Minibinder variants against CB1 cannabinoid receptor-interacting protein 1

The target was CB1 cannabinoid receptor-interacting protein 1 from Chromadorea.

Target sequence: MPEETDAKKSRIGNSPSSSTNGFELQFNIRKYDTGEPITFKVDGGRFGKTQEREVKSDVLLRTYKFRSEVIYKIILTTKPATEFHVLHISGSDLELRPESIGGGVYSAEWNTTGSDVTLNRKREYITISLQGPGRILQRKLQVKFYRNDNNHADYGDKLEALIWKCSVDNMGNIAVVDETVK

Starting binder sequence: MDEILRKADESYAQAPDSPAAQSWYAYLKYLYEYFKDDPDLTKELREQLERIEAFINRVRAARQ

Modelled complex:
Amino acid sequence: MPEETDAKKSRIGNSPSSSTNGFELQFNIRKYDTGEPITFKVDGGRFGKTQEREVKSDVLLRTYKFRSEVIYKIILTTKPATEFHVLHISGSDLELRPESIGGGVYSAEWNTTGSDVTLNRKREYITISLQGPGRILQRKLQVKFYRNDNNHADYGDKLEALIWKCSVDNMGNIAVVDETVK
Amino acid sequence: MDEILRKADESYAQAPDSPAAQSWYAYLKYLYEYFKDDPDLTKELREQLERIEAFINRVRAARQ
Repeated sequence: MPEETDAKKSRIGNSPSSSTNGFELQFNIRKYDTGEPITFKVDGGRFGKTQEREVKSDVLLRTYKFRSEVIYKIILTTKPATEFHVLHISGSDLELRPESIGGGVYSAEWNTTGSDVTLNRKREYITISLQGPGRILQRKLQVKFYRNDNNHADYGDKLEALIWKCSVDNMGNIAVVDETVK
Repeated sequence: MDEILRKADESYAQAPDSPAAQSWYAYLKYLYEYFKDDPDLTKELREQLERIEAFINRVRAARQ
């Protein structure tokens, strides 16, 4: 009767590196009132001539589309569970709400009232800052803000999740080593 | 919860004035302030909050 345990246990217990210096951070970003995810577009080839090597090696830069004067609900999920308590987006300090103690899942609401609509053919960069005990992430995200009633905000692919693979150095600085979307 | 308190205690034991120790103190205060007035306070959550509060009080006492 107790013959089956060892092989299954060894498979389950093989993930030591994720608990020491790295984690995955997932963002789910949806309009508060409708639950609809934001959209994004891939801007391949728009980096200009000064970035010929980066264009060739990583040509696909994404532009995330937001509406001005909208409340977004943001769910942050960390795997393994990672401690954060400060979230800052685009000049706004957001209340980060833990779903449980130690569960590594957080929510916030981002009100874009006061964000100017991005000019035609332009892009903007916003800063996302995330802080926890002995660690800080700071990263620029390429975005475009649309007037709330502008259907062009819906053109592109739906962003079900933005996923950052993160590493933490000895000083507590978080580097995003890979970005993927679902 | 035990992992979080263990990390906080280790940080304070090694270097109580370090940025790491201060960050753990700030994080535990954040959790305490967020959950202490939770209308759906379970027995388990209350026990977790008591342990967090005990840590906070130990740090405050040592800083006096």

All structures and binding effects described here were computed, not measured.

The first variant made the change Y30R in helix 2 of the starting design, which served as the parent. Binder Tyr30 had touched target His85, Leu96 and Pro98 and hydrogen-bonded to the Leu96 backbone. The predicted consequence was roughly preserved binding. Arg30 kept the Pro98 contact, formed a salt bridge with target Glu95 and hydrogen-bonded to the His85 backbone. These gains probably offset the loss of the ring's contacts. The parent was kept.

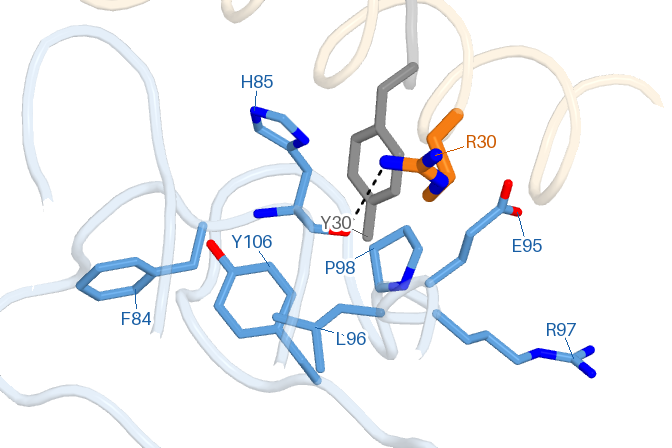
Y30R near target His85, Glu95, Leu96 and Pro98, with the old side chain gray, the new one orange and target residues blue. In every panel, a dashed line is a polar contact in that particular model; some don't hold up in repeat predictions, and the text doesn't count them.

The next variant was M1T+Y27M+F35H. Binder Met1 had touched target Ile101, binder Tyr27 had lain against target Glu83, Phe84, His85 and Pro133, and binder Phe35 had covered target Pro98, Ser100 and Ile101. The predicted affinity trailed the parent's. No reliable bound arrangement emerged. Reduced nonpolar packing was a plausible cause, though no single change could be blamed.

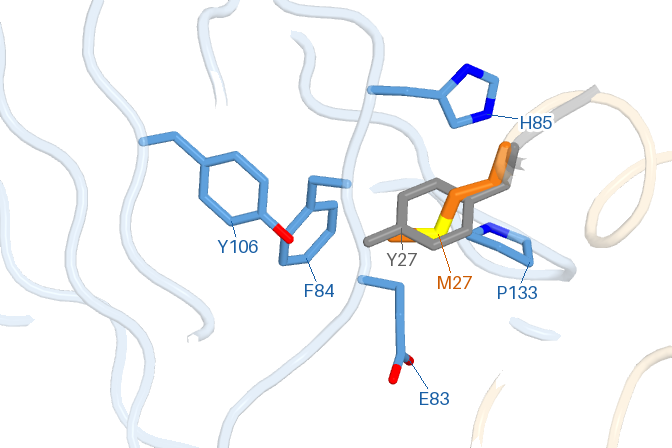
Y27M overlaid on the parent's pose, near target Glu83, Phe84, His85 and Pro133.

Y30I+Y34H+F35N altered three aromatic residues of helix 2. All had touched target Pro98, with binder Tyr34 also resting on target Arg97. This variant was logged as likely to bind far more loosely than the parent. Its placement was uncertain, and the effects of the three changes could not be separated.

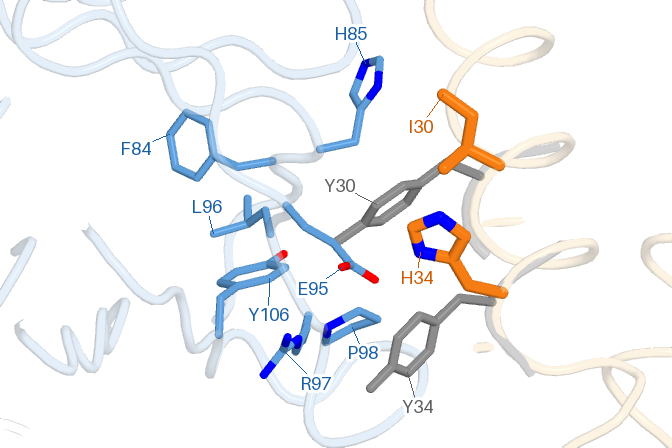
Y30I and Y34H overlaid on the parent's pose, near target His85, Glu95, Arg97 and Pro98.

Y27K+Y30N+Y34M replaced the binder's row of tyrosines, which had stretched from target Glu83 and His85 to Arg97 and Pro98. With these changes, predicted affinity fell steeply. No dependable contacts could be assigned. Flexible or polar side chains may have left this helix face with too little packing surface.

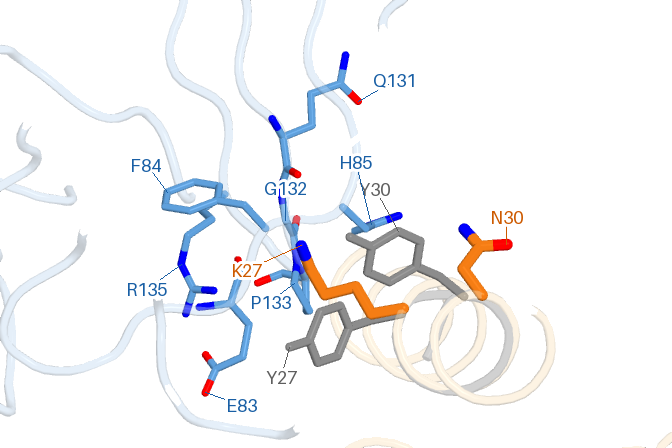
Y27K and Y30N overlaid on the parent's pose, near target Glu83, His85 and Pro133.

S23V changed a small helix 2 residue that had sat against target Pro133. The computed consequence was greatly weakened binding, with no trustworthy pose. Valine lacks serine's hydroxyl and branches close to the backbone, so it may have crowded a tight, partly polar site.

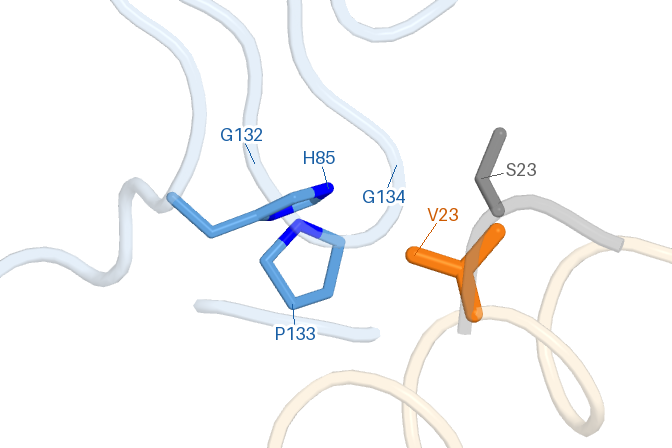
S23V beside target His85, Gly132, Pro133 and Gly134.

M1F put an aromatic ring at the binder's N-terminus, where methionine had touched target Ile101. The expected affinity fell short of the parent's. The complex was too uncertain to show why, although a flexible methionine might fit against Ile101 more easily than a rigid ring.

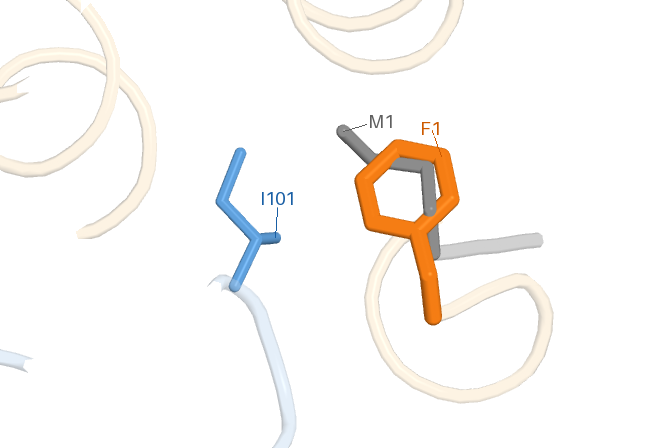
M1F beside target Ile101.

A20V enlarged a helix 2 residue that had made no consistent contact with the target. It was logged as a likely tighter binder than the parent. Val20 had no steady target contact in this model either, so the contacts did not explain the gain. This variant became the parent.

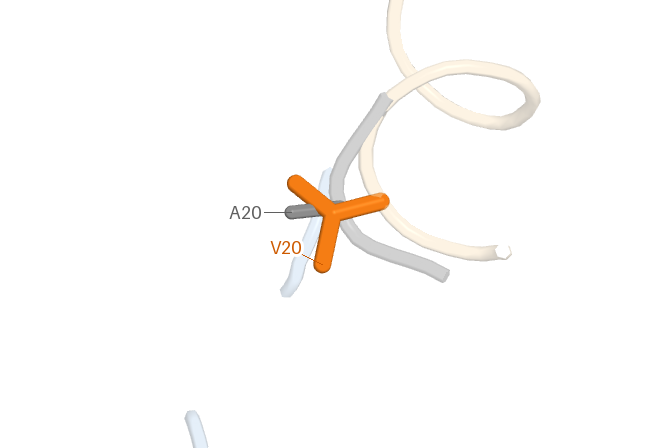
A20V, with no target residue near enough to be drawn.

Y30I was then made alone on the new parent, removing the tyrosine that had touched target His85, Leu96 and Pro98. Through this change, predicted affinity rose sharply. Ile30 packed against target Glu95 and Pro98 and gave up the hydrogen bond to the Leu96 backbone. Target His85 gained a hydrogen bond from binder Ser23 and a contact from binder Ala26. Binder Tyr27 exchanged target Pro133 for Tyr106, and binder Met1 left target Ile101.

A compact hydrophobic residue probably let helix 2 seat better. Y30R had also brought the Ser23 bond and Tyr106 contact without a net gain, which suggested that isoleucine's own fit mattered, though the two parents differed at position 20. Y30I was carried forward with A20V.

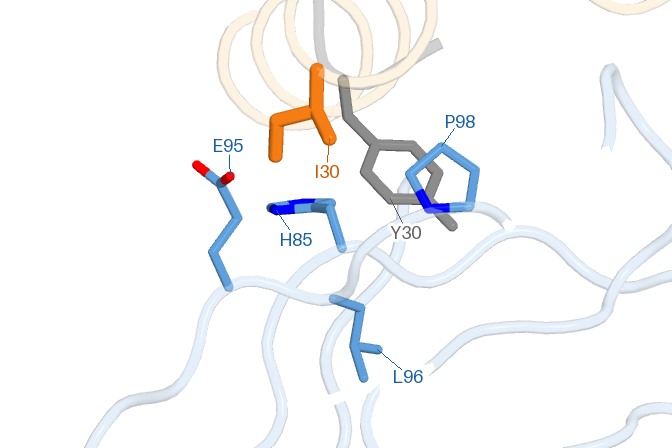
Y30I, with the old binder laid onto the new pose, near target His85, Glu95, Leu96 and Pro98.

F35L replaced the binder ring that in this parent had spanned the target loop of Pro98, Glu99, Ser100 and Ile101. The modelled consequence was much weaker binding. Leu35 reached only Ser100 and Ile101, and binder Ile4 lost contact with target Glu83. Hydrophobicity alone seemed insufficient, as covering this loop apparently took a broad, flat ring.

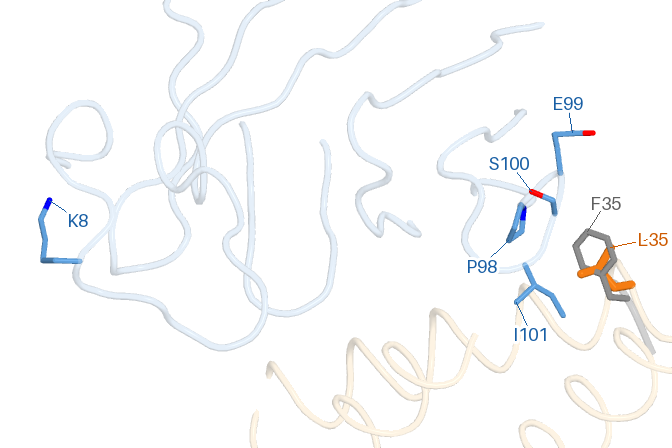
F35L beside target Pro98, Glu99, Ser100 and Ile101.

W24E changed the helix 2 tryptophan that had rested on target Glu83 and Pro133. The predicted affinity lagged far behind the parent's, and the binder could not be placed with confidence. Glutamate removed a large surface suited to packing on proline and probably brought a repelling negative charge close to Glu83.

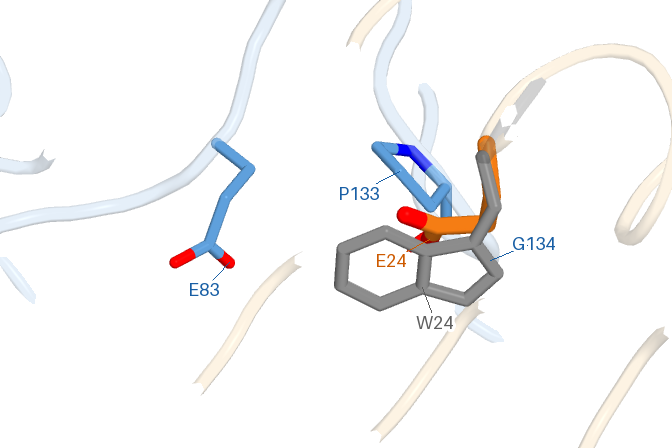
W24E overlaid on the parent's pose, near target Glu83, Pro133 and Gly134.

S23V was tried again on the current parent. Here binder Ser23 had touched target His85 and Pro133, with hydrogen bonds to His85 and the backbone of target Gly132. The variant was logged as likely far looser than the parent, and it gave no reliable pose. Valine's side chain cannot form hydrogen bonds, and the result on both parents pointed to a need for a small polar residue.

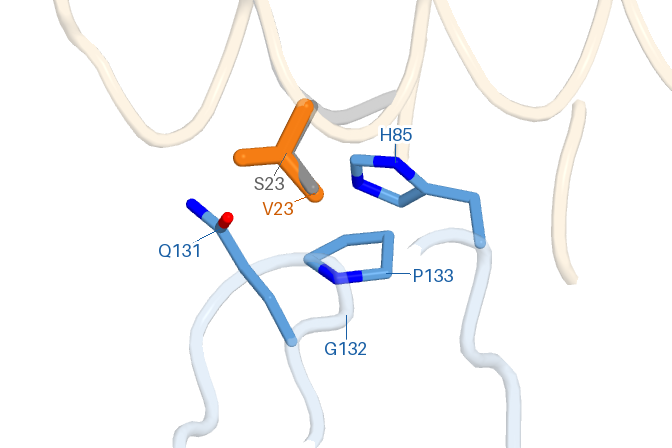
S23V overlaid on the parent's pose, near target His85, Gly132 and Pro133.

Y27K, this time alone, replaced the binder ring lying against target Glu83, His85 and Tyr106. With this change, computed affinity dropped steeply, and no credible complex emerged. Lysine could in principle pair with Glu83, but any such attraction apparently did not make up for the lost aromatic packing.

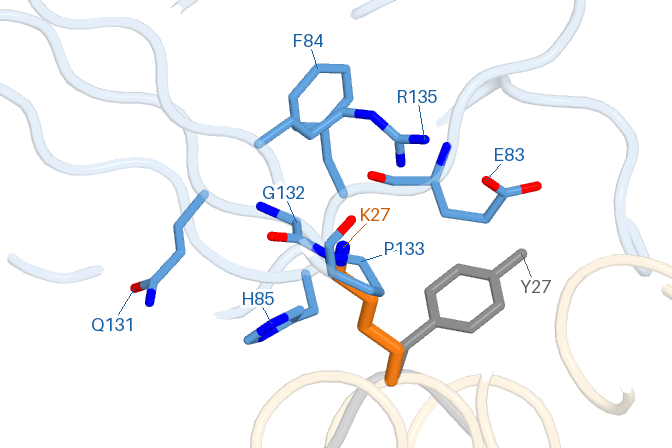
Y27K overlaid on the parent's pose, near target Glu83, Phe84, His85 and Pro133.

Y34R+D40N+Q48I came next. Binder Tyr34 had hydrogen-bonded to target Glu95 and touched target Arg97 and Pro98. Asp40, in a binder loop, had no steady target contact, and Gln48 in helix 3 had only grazed target Ile101. The predicted consequence was strengthened binding. Arg34 still lay against Arg97 and Pro98 and added a hydrogen bond to the Pro98 backbone, while the Glu95 bond was lost. Asn40 and Ile48 made no new contacts, and binder Met1 regained Ile101. The backbone bond may have outweighed the like charges of the two arginines, but this variant could not apportion the credit. All three changes entered the parent.

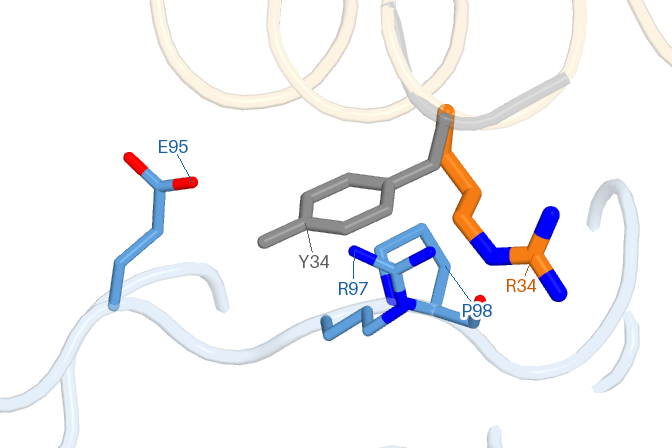
Y34R beside target Glu95, Arg97 and Pro98.

F35T placed a short, branched polar residue where the binder's phenylalanine had covered target Pro98 through Ile101. The expected affinity was far below the parent's. No bound arrangement could be trusted, but the result agreed with F35L in suggesting that smaller side chains could not span the loop.

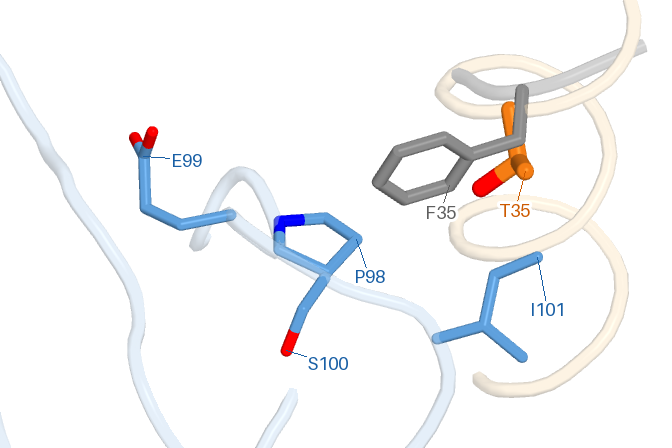
F35T overlaid on the parent's pose, near target Pro98, Glu99, Ser100 and Ile101.

W24F+R34N+L45I altered three binder contacts: Trp24 on target Glu83 and Pro133, Arg34 on target Arg97 and Pro98, and Leu45 of helix 3 on target Ile101. It was logged as a likely looser binder than the parent. Phe24 kept only Pro133, Asn34 kept Pro98 and its backbone hydrogen bond but lost Arg97, and Ile45 still touched Ile101. Shorter reach at positions 24 and 34 was a plausible cause, though neither change was isolated.

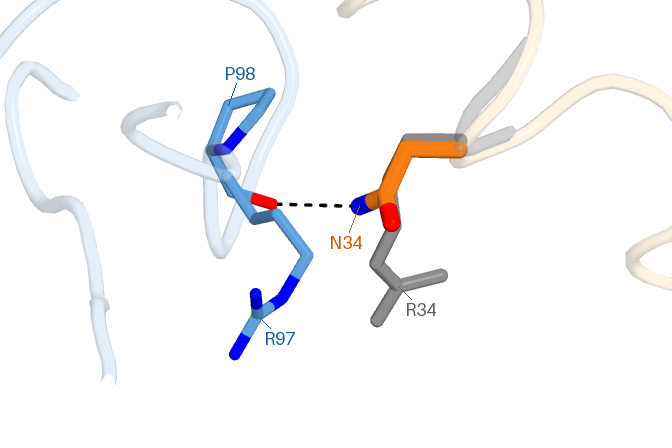
R34N beside target Arg97 and Pro98.

R34F replaced the binder arginine that had lain along target Arg97 and hydrogen-bonded to the backbone of target Pro98. Through this change, predicted affinity fell sharply. Phe34 touched both residues but made no hydrogen bond. Binder Ala26 also lost target His85, and binder Ile30 lost Pro98. Removing the like charge apparently counted for less than losing a bond that may have helped seat the helix. The parent was kept.

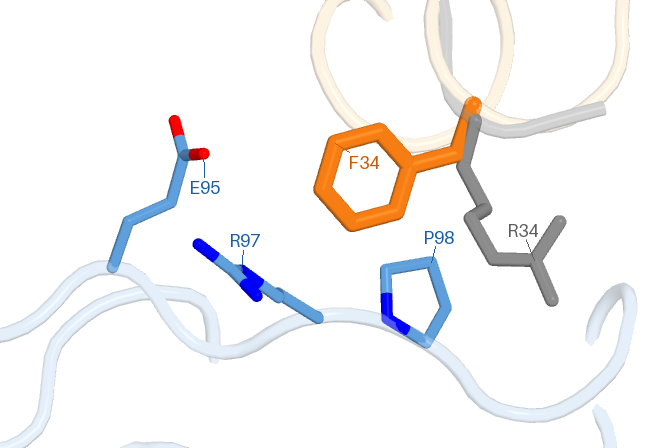
R34F beside target Glu95, Arg97 and Pro98.

The best design overall carried A20V+Y30I+Y34R+D40N+Q48I. It was predicted to bind far better than the starting design, and its interface was modelled with confidence.

Final binder sequence: MDEILRKADESYAQAPDSPVAQSWYAYLKILYERFKDDPNLTKELREILERIEAFINRVRAARQ

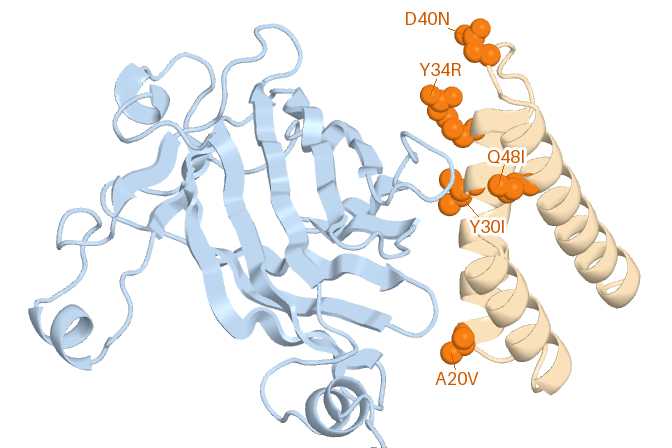
The whole final complex, with the target pale blue, the binder pale orange and the side chains that differ from the start as orange spheres.

For this target, the predictions favored an interface carried by binder helix 2. Around target Glu83, His85 and Pro133, they favored a small hydrogen-bonding serine at binder position 23 and large aromatics at 24 and 27. Valine was preferred to alanine at 20, where it touched target Gly134 in the final model. Along target Glu95 to Ile101, they favored a compact hydrophobic isoleucine at 30, a long hydrogen-bond donor such as arginine at 34, and a broad phenylalanine ring at 35. Binder Met1, Leu31, Leu45 and Leu49 completed a nonpolar cluster around target Ile101.

The predictions argued against phenylalanine at binder positions 1 and 34, valine at 23, charged replacements for the rings at 24 and 27, and smaller side chains at 35. Close packing and well-placed hydrogen bonds appeared to be better guides to predicted affinity than charge pairing alone.